User: The target is a PE-PPE domain-containing protein. What site does this 71-residue minibinder occupy?

Target: MQITKVIRCRGIGEDPTGHDTMLEGVTDLIPGIETVELPWSAQYGPVGRAGLTGDDYLHALQQGVALALAELDRGPAALFGYSGGAQLAHMTAAHGHHNLQGVGFIADPAMPKGIGPNYGVTGADPEPISVPKHWVWNPLDIICQCPADSPIRDVADFSESFSAQNFPGWTWDMLDDLRFGRWQVLGKYLFISPVDQWRRWGAAIAGATGYLNGTEHVAAYHGARQRELADWVKSL

Starting binder: GSSVEEELDAAIAEFRRIHSRYREALQSIASSGKSQEEKNRELLKEHFVFLMEMILVLERLAEILERARRR

In silico complex, binder last:
């Protein structure tokens, strides 16, 4: 089977025209490939081109899945996903669309256990992908390689439904959950040793730094890691 | 040391401080003349820092309440 079309699911806040995106850098390495830049909002609450009026991440993902399935209705293609777009690609693949030929991931927030020493920050995706699949990942990128005990997992969980429009109420709902004894989800590591607590939070701060400055989540993928994904899809 | 009530009051005060700081940061960034790319980068940083600080406070609150429940 030879892949002739790739649907690009870009990362949060990347250019909706598909220029200067992580995945354009991949598809530029594939001679003759037809590309479609998925026109999803790529929004993460206030982060993205819609700014403070932007949808929360869960709504953006649902919009993206609908768009990706519609594009697959038009003919056979592979999906590429980067960062938030990788999570979109997971969700689309779970539908089992008959025109889906393969899925390639860069920095996948739902990266499964067993590929690297850690797994995706949103949790490992439980749904099997029946088509050919490939993960491109950086061991220092906490999005795809998040320690099991990291507080960054809680950041991801709470961020999913966050928007600037719901912020004041959303924040106080967290405190009410704690007040009424619903804290046990947040408190899985309350009684570990102070040294282990320091190590857990120290690792989270280091990982967050590498993520927020772009080193481990953006720059580390340019070049060889983009070529890896291009080579993979060409080998199908 | 501090009583359970004093520890709870301190943690809730910190929760209020973090909440207000983030609300102010959102408005400041939104009203700035910066490019959308700069706004996105700053908003992501502020959001991440806010949530990490909030989770630290929530874990502290949960610890205080659990110790009080066991006594």
């Amino acid at each position: 089977m030879q892949i002739t079309k790739v649907i690009r699911c870009r990362g949060i806040g990347e250019d909706p025209t598909g220029h200067d995106t992580m995945l354009e850098g991949v598809t530029d390495l594939i001679p003759g490939i037809e590309t479609v830049e998925l026109p999803w909002s790529a929004q993460y609450g206030p982060v993205g081109r819609a700014g403070l009026t932007g949808d929360d991440y869960l709504h953006a993902l649902q919009q993206g899945v609908a768009l990706a399935l519609a594009e697959l209705d038009r003919g056979p293609a592979a999906l590429f996903g980067y960062s938030g777009g990788a999570q979109l690609a997971h969700m689309t693949a779970a539908h089992g669309h008959h025109n889906l030929q393969g899925v390639g991931f860069i920095a996948d927030p739902a990266m499964p256990k067993g590929i690297g020493p850690n797994y995706g920050v949103t949790g490992a995706d439980p749904e099997p992908i029946s088509v050919p699949k490939h993960w491109v990942w950086n061991p220092l990128d906490i999005i795809c390689q998040c320690p099991a005990d990291s507080p960054i997992r809680d950041v991801a969980d709470f961020s999913e439904s966050f928007s600037a429009q719901n912020f004041p109420g959303w924040t106080w709902d967290m405190l009410d959950d704690l007040r009424f004894g619903r804290w046990q989800v947040l408190g899985k590591y309350l009684f570990i040793s102070p040294v282990d607590q320091w190590r857990r939070w120290g690792a989270a701060i280091a990982g967050a730094t590498g993520y927020l400055n772009g080193t481990e989540h953006v720059a580390a993928y340019h070049g060889a890691r983009q070529r890896e994904l291009a080579d993979w899809v060409k080998s199908l | 040391g501090s009583s359970v009530e004093e520890e709870l009051d301190a943690a809730i005060a910190e929760f209020r401080r973090i909440h207000s700081r983030y609300r102010e940061a959102l408005q400041s960034i939104a009203s700035s003349g910066k490019s959308q790319e700069e706004k996105n980068r700053e908003l992501l940083k502020e959001h991440f820092v806010f949530l990490m600080e909030m989770i630290l406070v929530l874990e502290r609150l949960a610890e205080i309440l659990e110790r009080a429940r066991r006594r």

Reply: Two binder helices cover a largely hydrophobic site formed by target helices and loops. All structures and binding effects here are computed, not measured. Each candidate adds binder substitutions to the parent sequence, the best design so far.

User: In helix 2, L43 touches target P46, while E59 touches target L190 and forms a salt bridge with R200, near negatively charged D154. Does L43Y+E59P gain or lose affinity?

Reply: It loses predicted affinity heavily, and no reliable pose emerges. Proline probably disrupts the helix besides removing the charge, though the tyrosine may contribute.

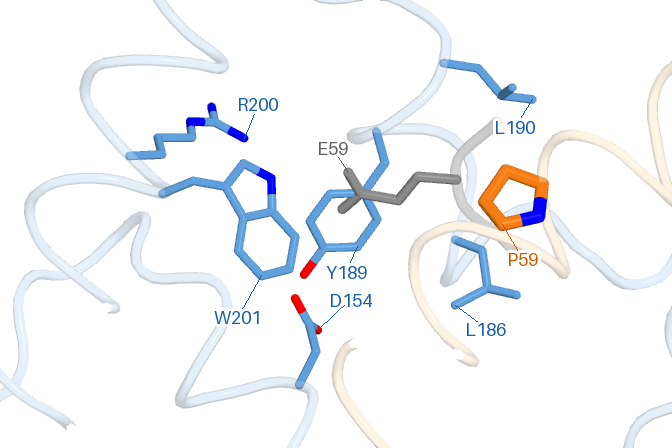
E59P near target D154 and R200, with the old side chain gray, the new orange and target residues blue. Dashes in these pictures mark polar contacts in a single prediction; the discussion ignores those that don't recur across predictions.

User: L44 contacts target V47, Y211 and L212, and E66 meets target F191. With L44Q+E66L, do we lose affinity?

Reply: Yes, predicted affinity falls. Q44 hydrogen-bonds to target Y211 but leaves L212, while L66 keeps target F191. Binder Q36 loses its hydrogen bond to target G48. A polar amide may suit this hydrophobic patch less than leucine.

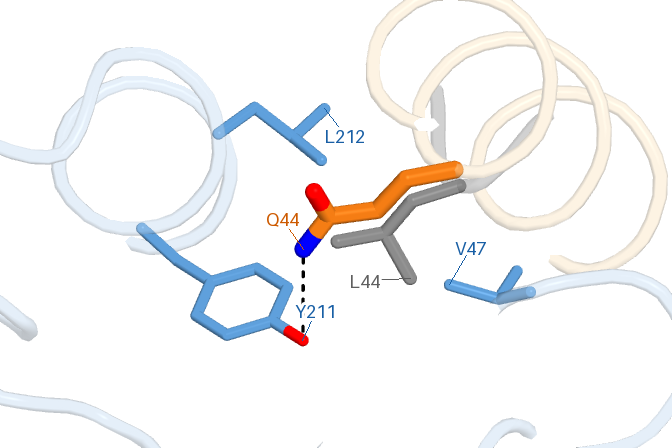
L44Q beside target V47, Y211 and L212.

User: M54 grazes target T171 and M174, and A62 touches target W183 and L190. Is M54F+A62S a help, a hindrance or neither?

Reply: A predicted hindrance. F54 settles against target W170 and M174, but S62 loses target W183, and binder R23 loses target F167. Serine may be too polar here, or phenylalanine too bulky.

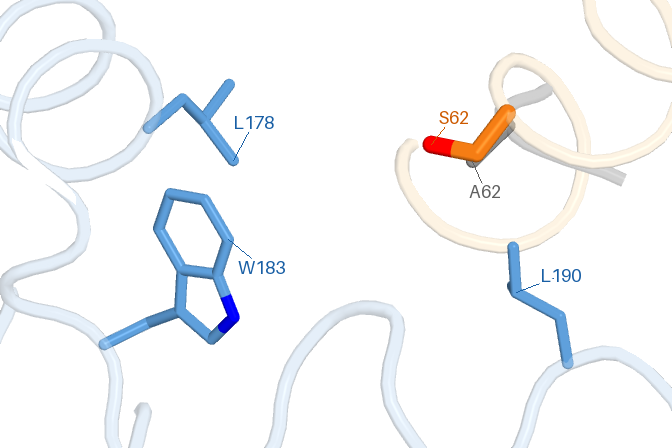
A62S beside target L178, W183 and L190.

User: F48 sits among target I152, V155, A208, Y211 and L212, and L58 touches target L186. Does F48Q+L58A raise or lower affinity?

Reply: Computed affinity drops sharply, with no dependable placement of the binder. Stripping hydrophobic bulk from both positions likely undermines helix 2's grip.

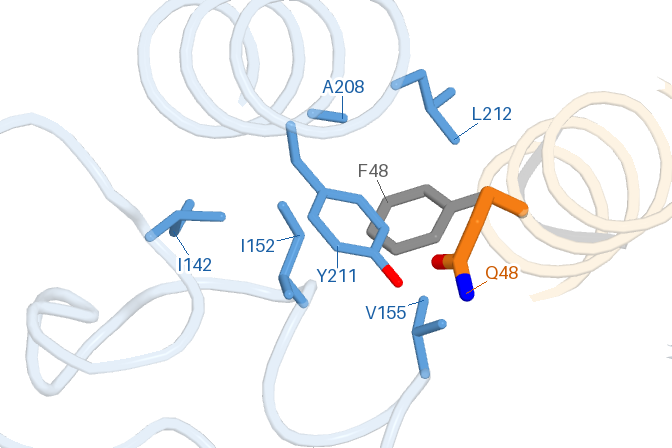
F48Q among target V155, Y211 and L212.

User: L43 rests on target P46, and E63 only skims target L190. Does L43M+E63Q cost affinity?

Reply: No, predicted affinity rises, and this becomes the parent sequence. M43 contacts target V47, while Q63 hydrogen-bonds to the target's L190 backbone and touches F191. Binder N40 adds a hydrogen bond to the target's G13 backbone. Unlike glutamate, glutamine can donate to a backbone carbonyl, which may help, though either substitution could be responsible.

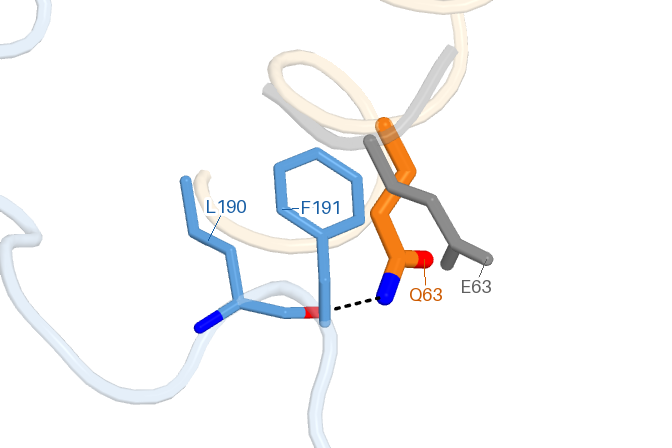
E63Q beside target L190 and F191.

User: A30, in helix 1, touches target L52, and L58 now meets target M174, L178 and L186. What is your verdict on A30E+L58M?

Reply: Neither help nor hindrance is predicted, so the parent sequence stays. E30 keeps target L52, and M58 trades target L186 for L175 and W183, perhaps an even exchange of hydrophobic packing.

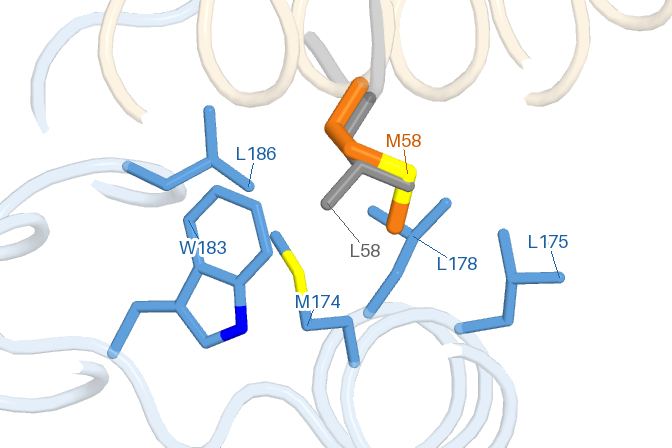
L58M among target M174, L178 and W183.

User: L44 touches target Y44, V47, Y211 and L212. E59 pairs with target R200 and now hydrogen-bonds to W201. Does L44Q+E59T gain or lose affinity?

Reply: It loses a great deal of predicted affinity. Q44 again bonds to target Y211, while T59 touches only target Y189. Binder H47 also loses its hydrogen bond to target S159. L44Q accompanies a smaller loss earlier, suggesting that removing the glutamate adds damage.

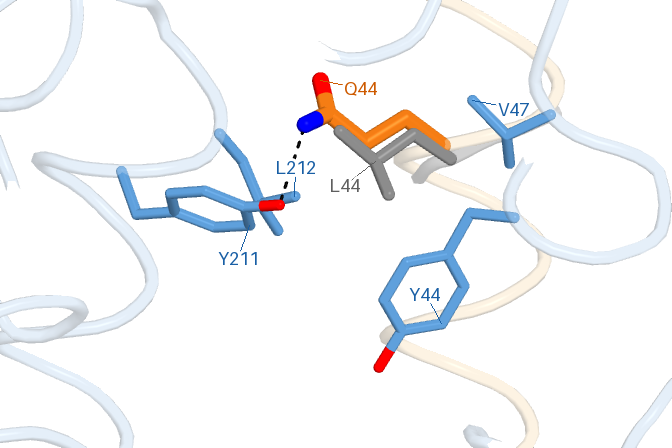
L44Q beside target Y44, V47, Y211 and L212.

User: F15, in helix 1, contacts target T171, W172 and L175, and A62 contacts target W183 and L190. Do we lose affinity with F15Y+A62L?

Reply: No, modelled affinity is kept, but neither substitution is carried forward. Y15 loses target W172, while L62 adds target L178 and L186. The changes may offset each other.

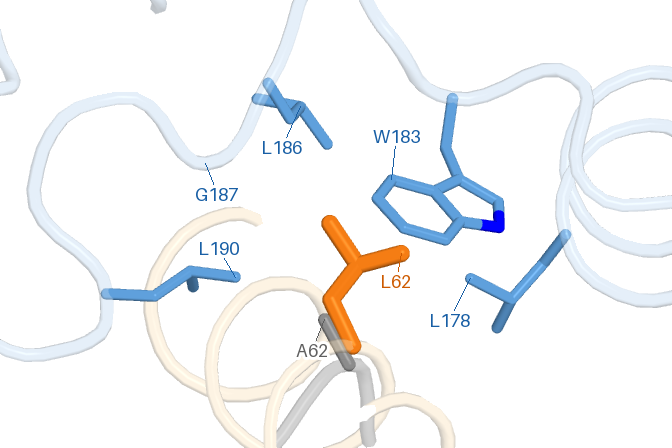
A62L among target L178, W183, L186 and L190.

User: N40 hydrogen-bonds to the target backbone at G13 and G48, and E59 engages target R200 and W201. Does N40Q+E59D help or hinder?

Reply: It greatly hinders predicted binding. Q40 bonds to the target backbone at G13 and R49, and nearby contacts rearrange. D59 merely brushes target L186 and L190. Aspartate keeps the charge but is one carbon shorter, probably too short for the salt bridge.

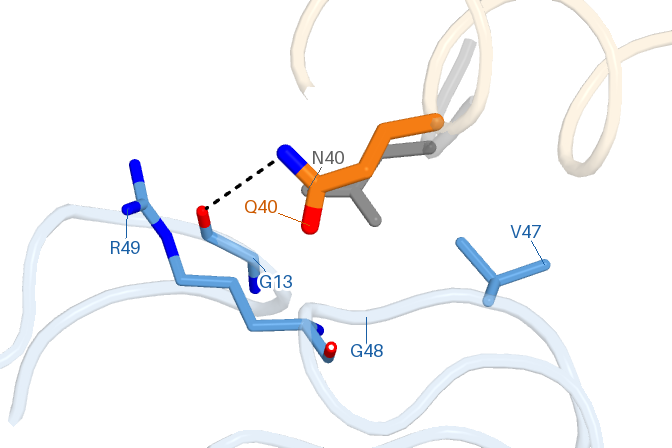
N40Q beside target G13, G48 and R49.

User: I12, in helix 1, has no consistent target contact, and L65, late in helix 2, touches target L178 and W183. Does I12L+L65F gain or lose affinity?

Reply: Neither; predicted affinity is conserved, and the parent sequence stands. Neither new residue holds a lasting contact, so the packing at 65 seems dispensable.

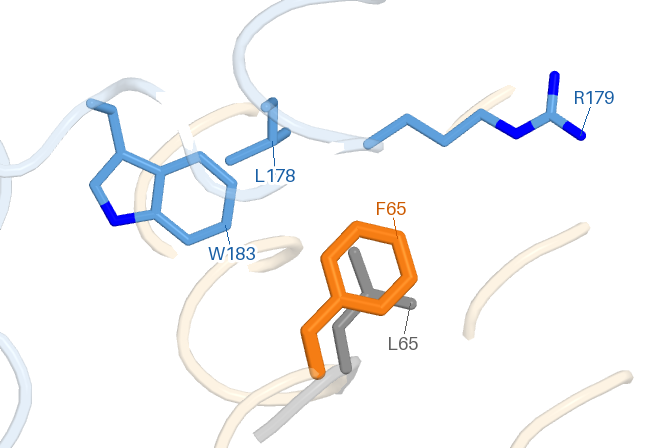
L65F near target L178, R179 and W183.

User: A30 meets target L52, and E59 links to target R200 and W201. If we make A30I+E59G, does affinity fall?

Reply: Yes, predicted affinity falls steeply. I30 only grazes target G51 and L52, and G59 scarcely reaches target L178. The binder shifts, rearranging helix 1's contacts. Glycine removes the salt bridge and may also loosen helix 2.

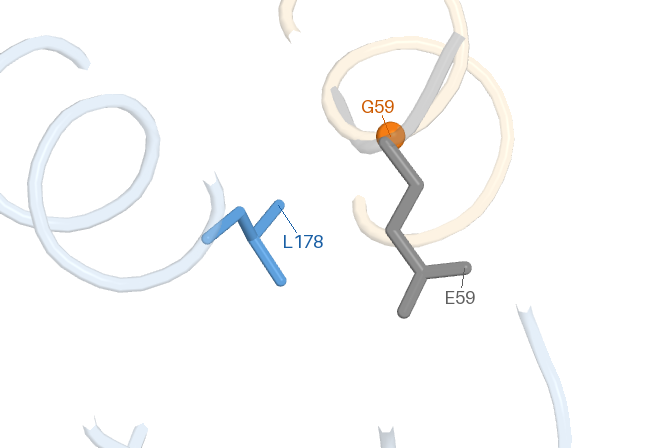
E59G near target L178, with the old binder overlaid on the new pose.

User: I55 lies against target D154, V155, F158 and W201, and Q63 bonds to the target's L190 backbone. Is I55V+Q63M a help or a hindrance?

Reply: Neither, by prediction, so the parent sequence remains. V55 loses target V155, and M63 lies against target L190 and F191. The hydrogen bond at 63 appears inessential, perhaps because packing replaces it.

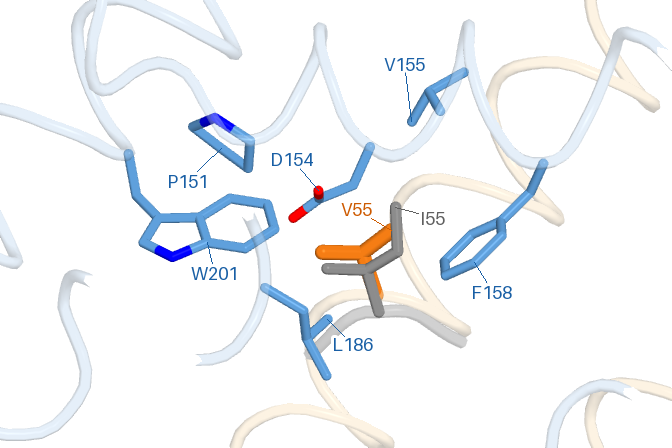
I55V among target D154, V155, F158 and W201.

User: F15 touches target T171, W172 and L175, and E59 holds target R200 and W201. Does F15R+E59M raise or lower affinity?

Reply: It lowers computed affinity severely. The pose moves, with R15 hydrogen-bonding to target T171 and M59 contacting target L178 and L190. Methionine offers length without charge, a plausible cause, although arginine may also disturb helix 1's packing.

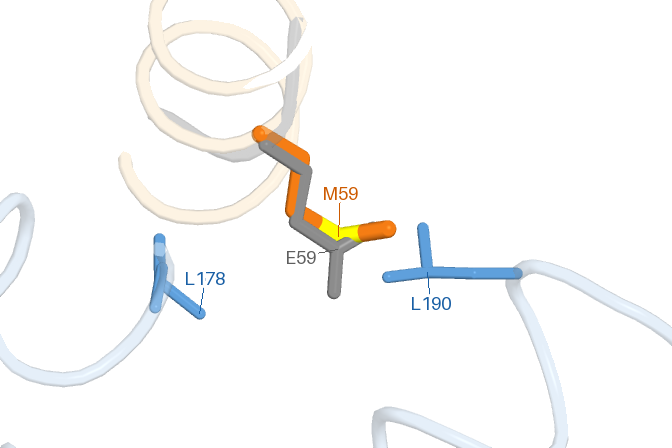
E59M near target L178 and L190, with the old binder overlaid on the new pose.

User: M43 contacts target V47, and L56 contacts target W201. Does M43F+L56M cost affinity?

Reply: Yes, predicted affinity declines. F43 switches to target P46 and L52, while M56 retains target W201. Binder N40 loses its bond to target G13, and binder L44 leaves target Y44. The rigid ring may unsettle the fit against these loops.

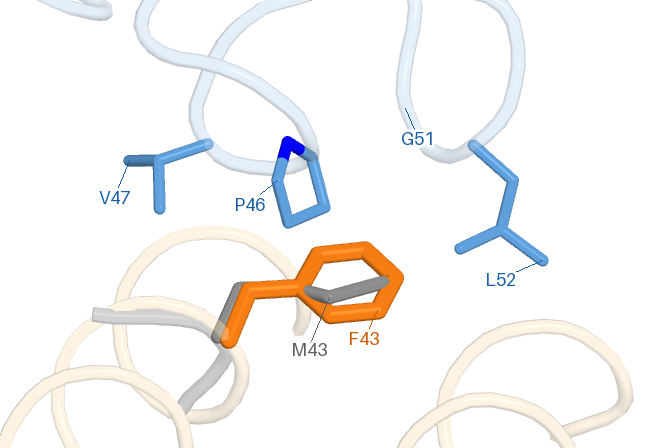
M43F beside target P46, V47 and L52.

User: H47 hydrogen-bonds to target S159 and touches F162, and M52 meets target W201, A204 and I205. What is your verdict on H47Q+M52P?

Reply: A major predicted hindrance, leaving no trustworthy pose. Proline probably distorts the middle of helix 2, though the effect of H47Q cannot be separated.

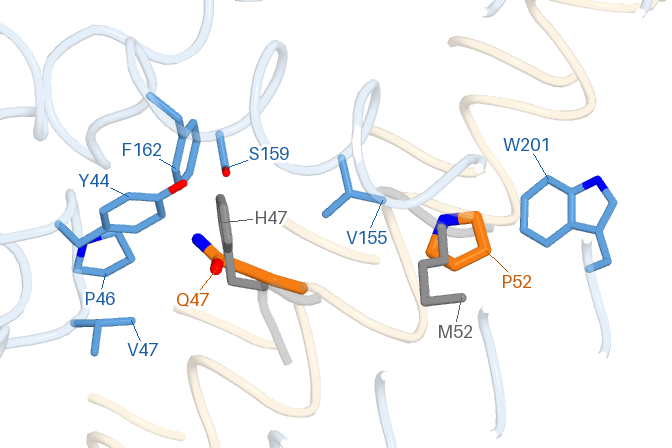
H47Q+M52P near target S159, F162 and W201.

User: K45 skims target L212, and L65 contacts target L178 and W183. Does K45R+L65M gain or lose affinity?

Reply: Neither; modelled affinity holds, and the parent sequence is unchanged. R45 still skims target L212, and M65 lightly brushes target L178, R179 and W183. Both positions look peripheral.

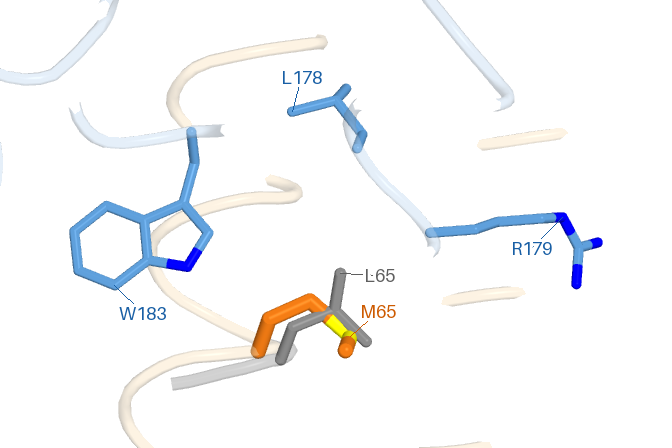
L65M near target L178, R179 and W183.

User: L58 touches target M174, L178 and L186, and A62 touches target W183 and L190. With L58M+A62L, do we lose affinity?

Reply: No, we gain predicted affinity, and this becomes the parent sequence. M58 adds target F158, and L62 exchanges target W183 for L178 and L186. Each appears earlier in a neutral candidate with a different partner. One helical turn apart, they may fill this hydrophobic patch better together, or those partners may mask a benefit.

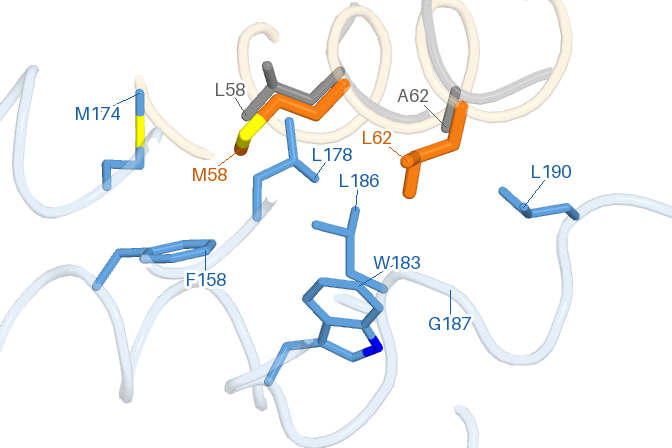
L58M+A62L among target F158, L178, L186 and L190.

User: L51 contacts target V155, F158 and W170, and L56 contacts target W201. Does L51M+L56A help or hinder?

Reply: Neither, really, in the predictions, so it is not adopted. M51 adds target S159 and F162, and A56 still reaches target W201. Extra packing at 51 may balance lost bulk at 56.

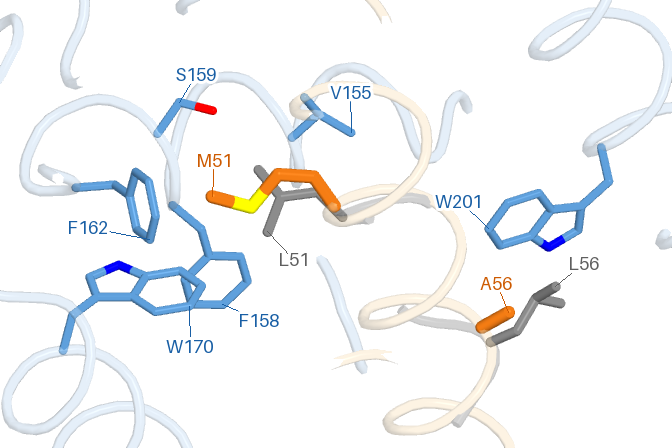
L51M+L56A near target S159, F162 and W201.

User: Which design is best overall?

Reply: The one carrying L43M+L58M+A62L+E63Q, predicted to bind far better than the starting binder: GSSVEEELDAAIAEFRRIHSRYREALQSIASSGKSQEEKNREMLKEHFVFLMEMILVMERLLQILERARRR

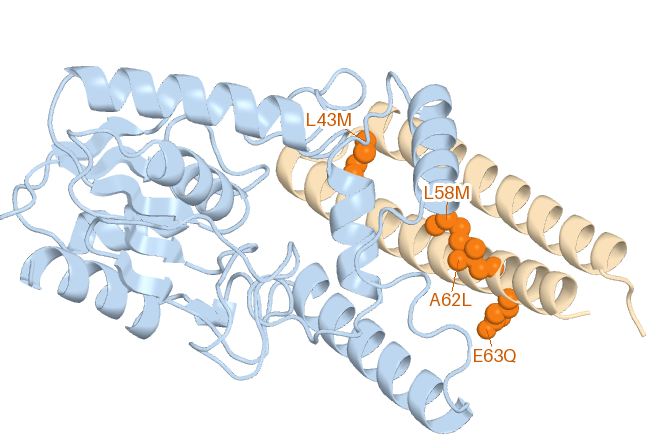
The final complex, with the target pale blue, the binder pale orange and substituted side chains as orange spheres.

User: What does this target want from a binder?

Reply: The predictions favor an unbroken helix 2 with a hydrophobic face. Binder L44 and F48 cover target Y211 and L212, while binder L51, M52 and I55 cover the region around target V155 and W201. Methionine at 58 with leucine at 62 suits the patch around target L178 and L186. Helix 1 adds H19 and Y22 against target F167.

They also favor well-placed polar groups, especially glutamate at 59, with the charge and reach for target R200. Every candidate replacing it has far weaker predicted binding, though each carries a second substitution. Binder N40 and H47 supply hydrogen bonds, and flexible M43 paired with uncharged Q63 is preferred over the starting pair.

Binder positions 12, 45 and 65 tolerate the conservative substitutions tried. With the caution that all substitutions come in pairs, the predictions argue against proline in helix 2, aromatic rings at 43, and polar side chains at 44, 48 or 62.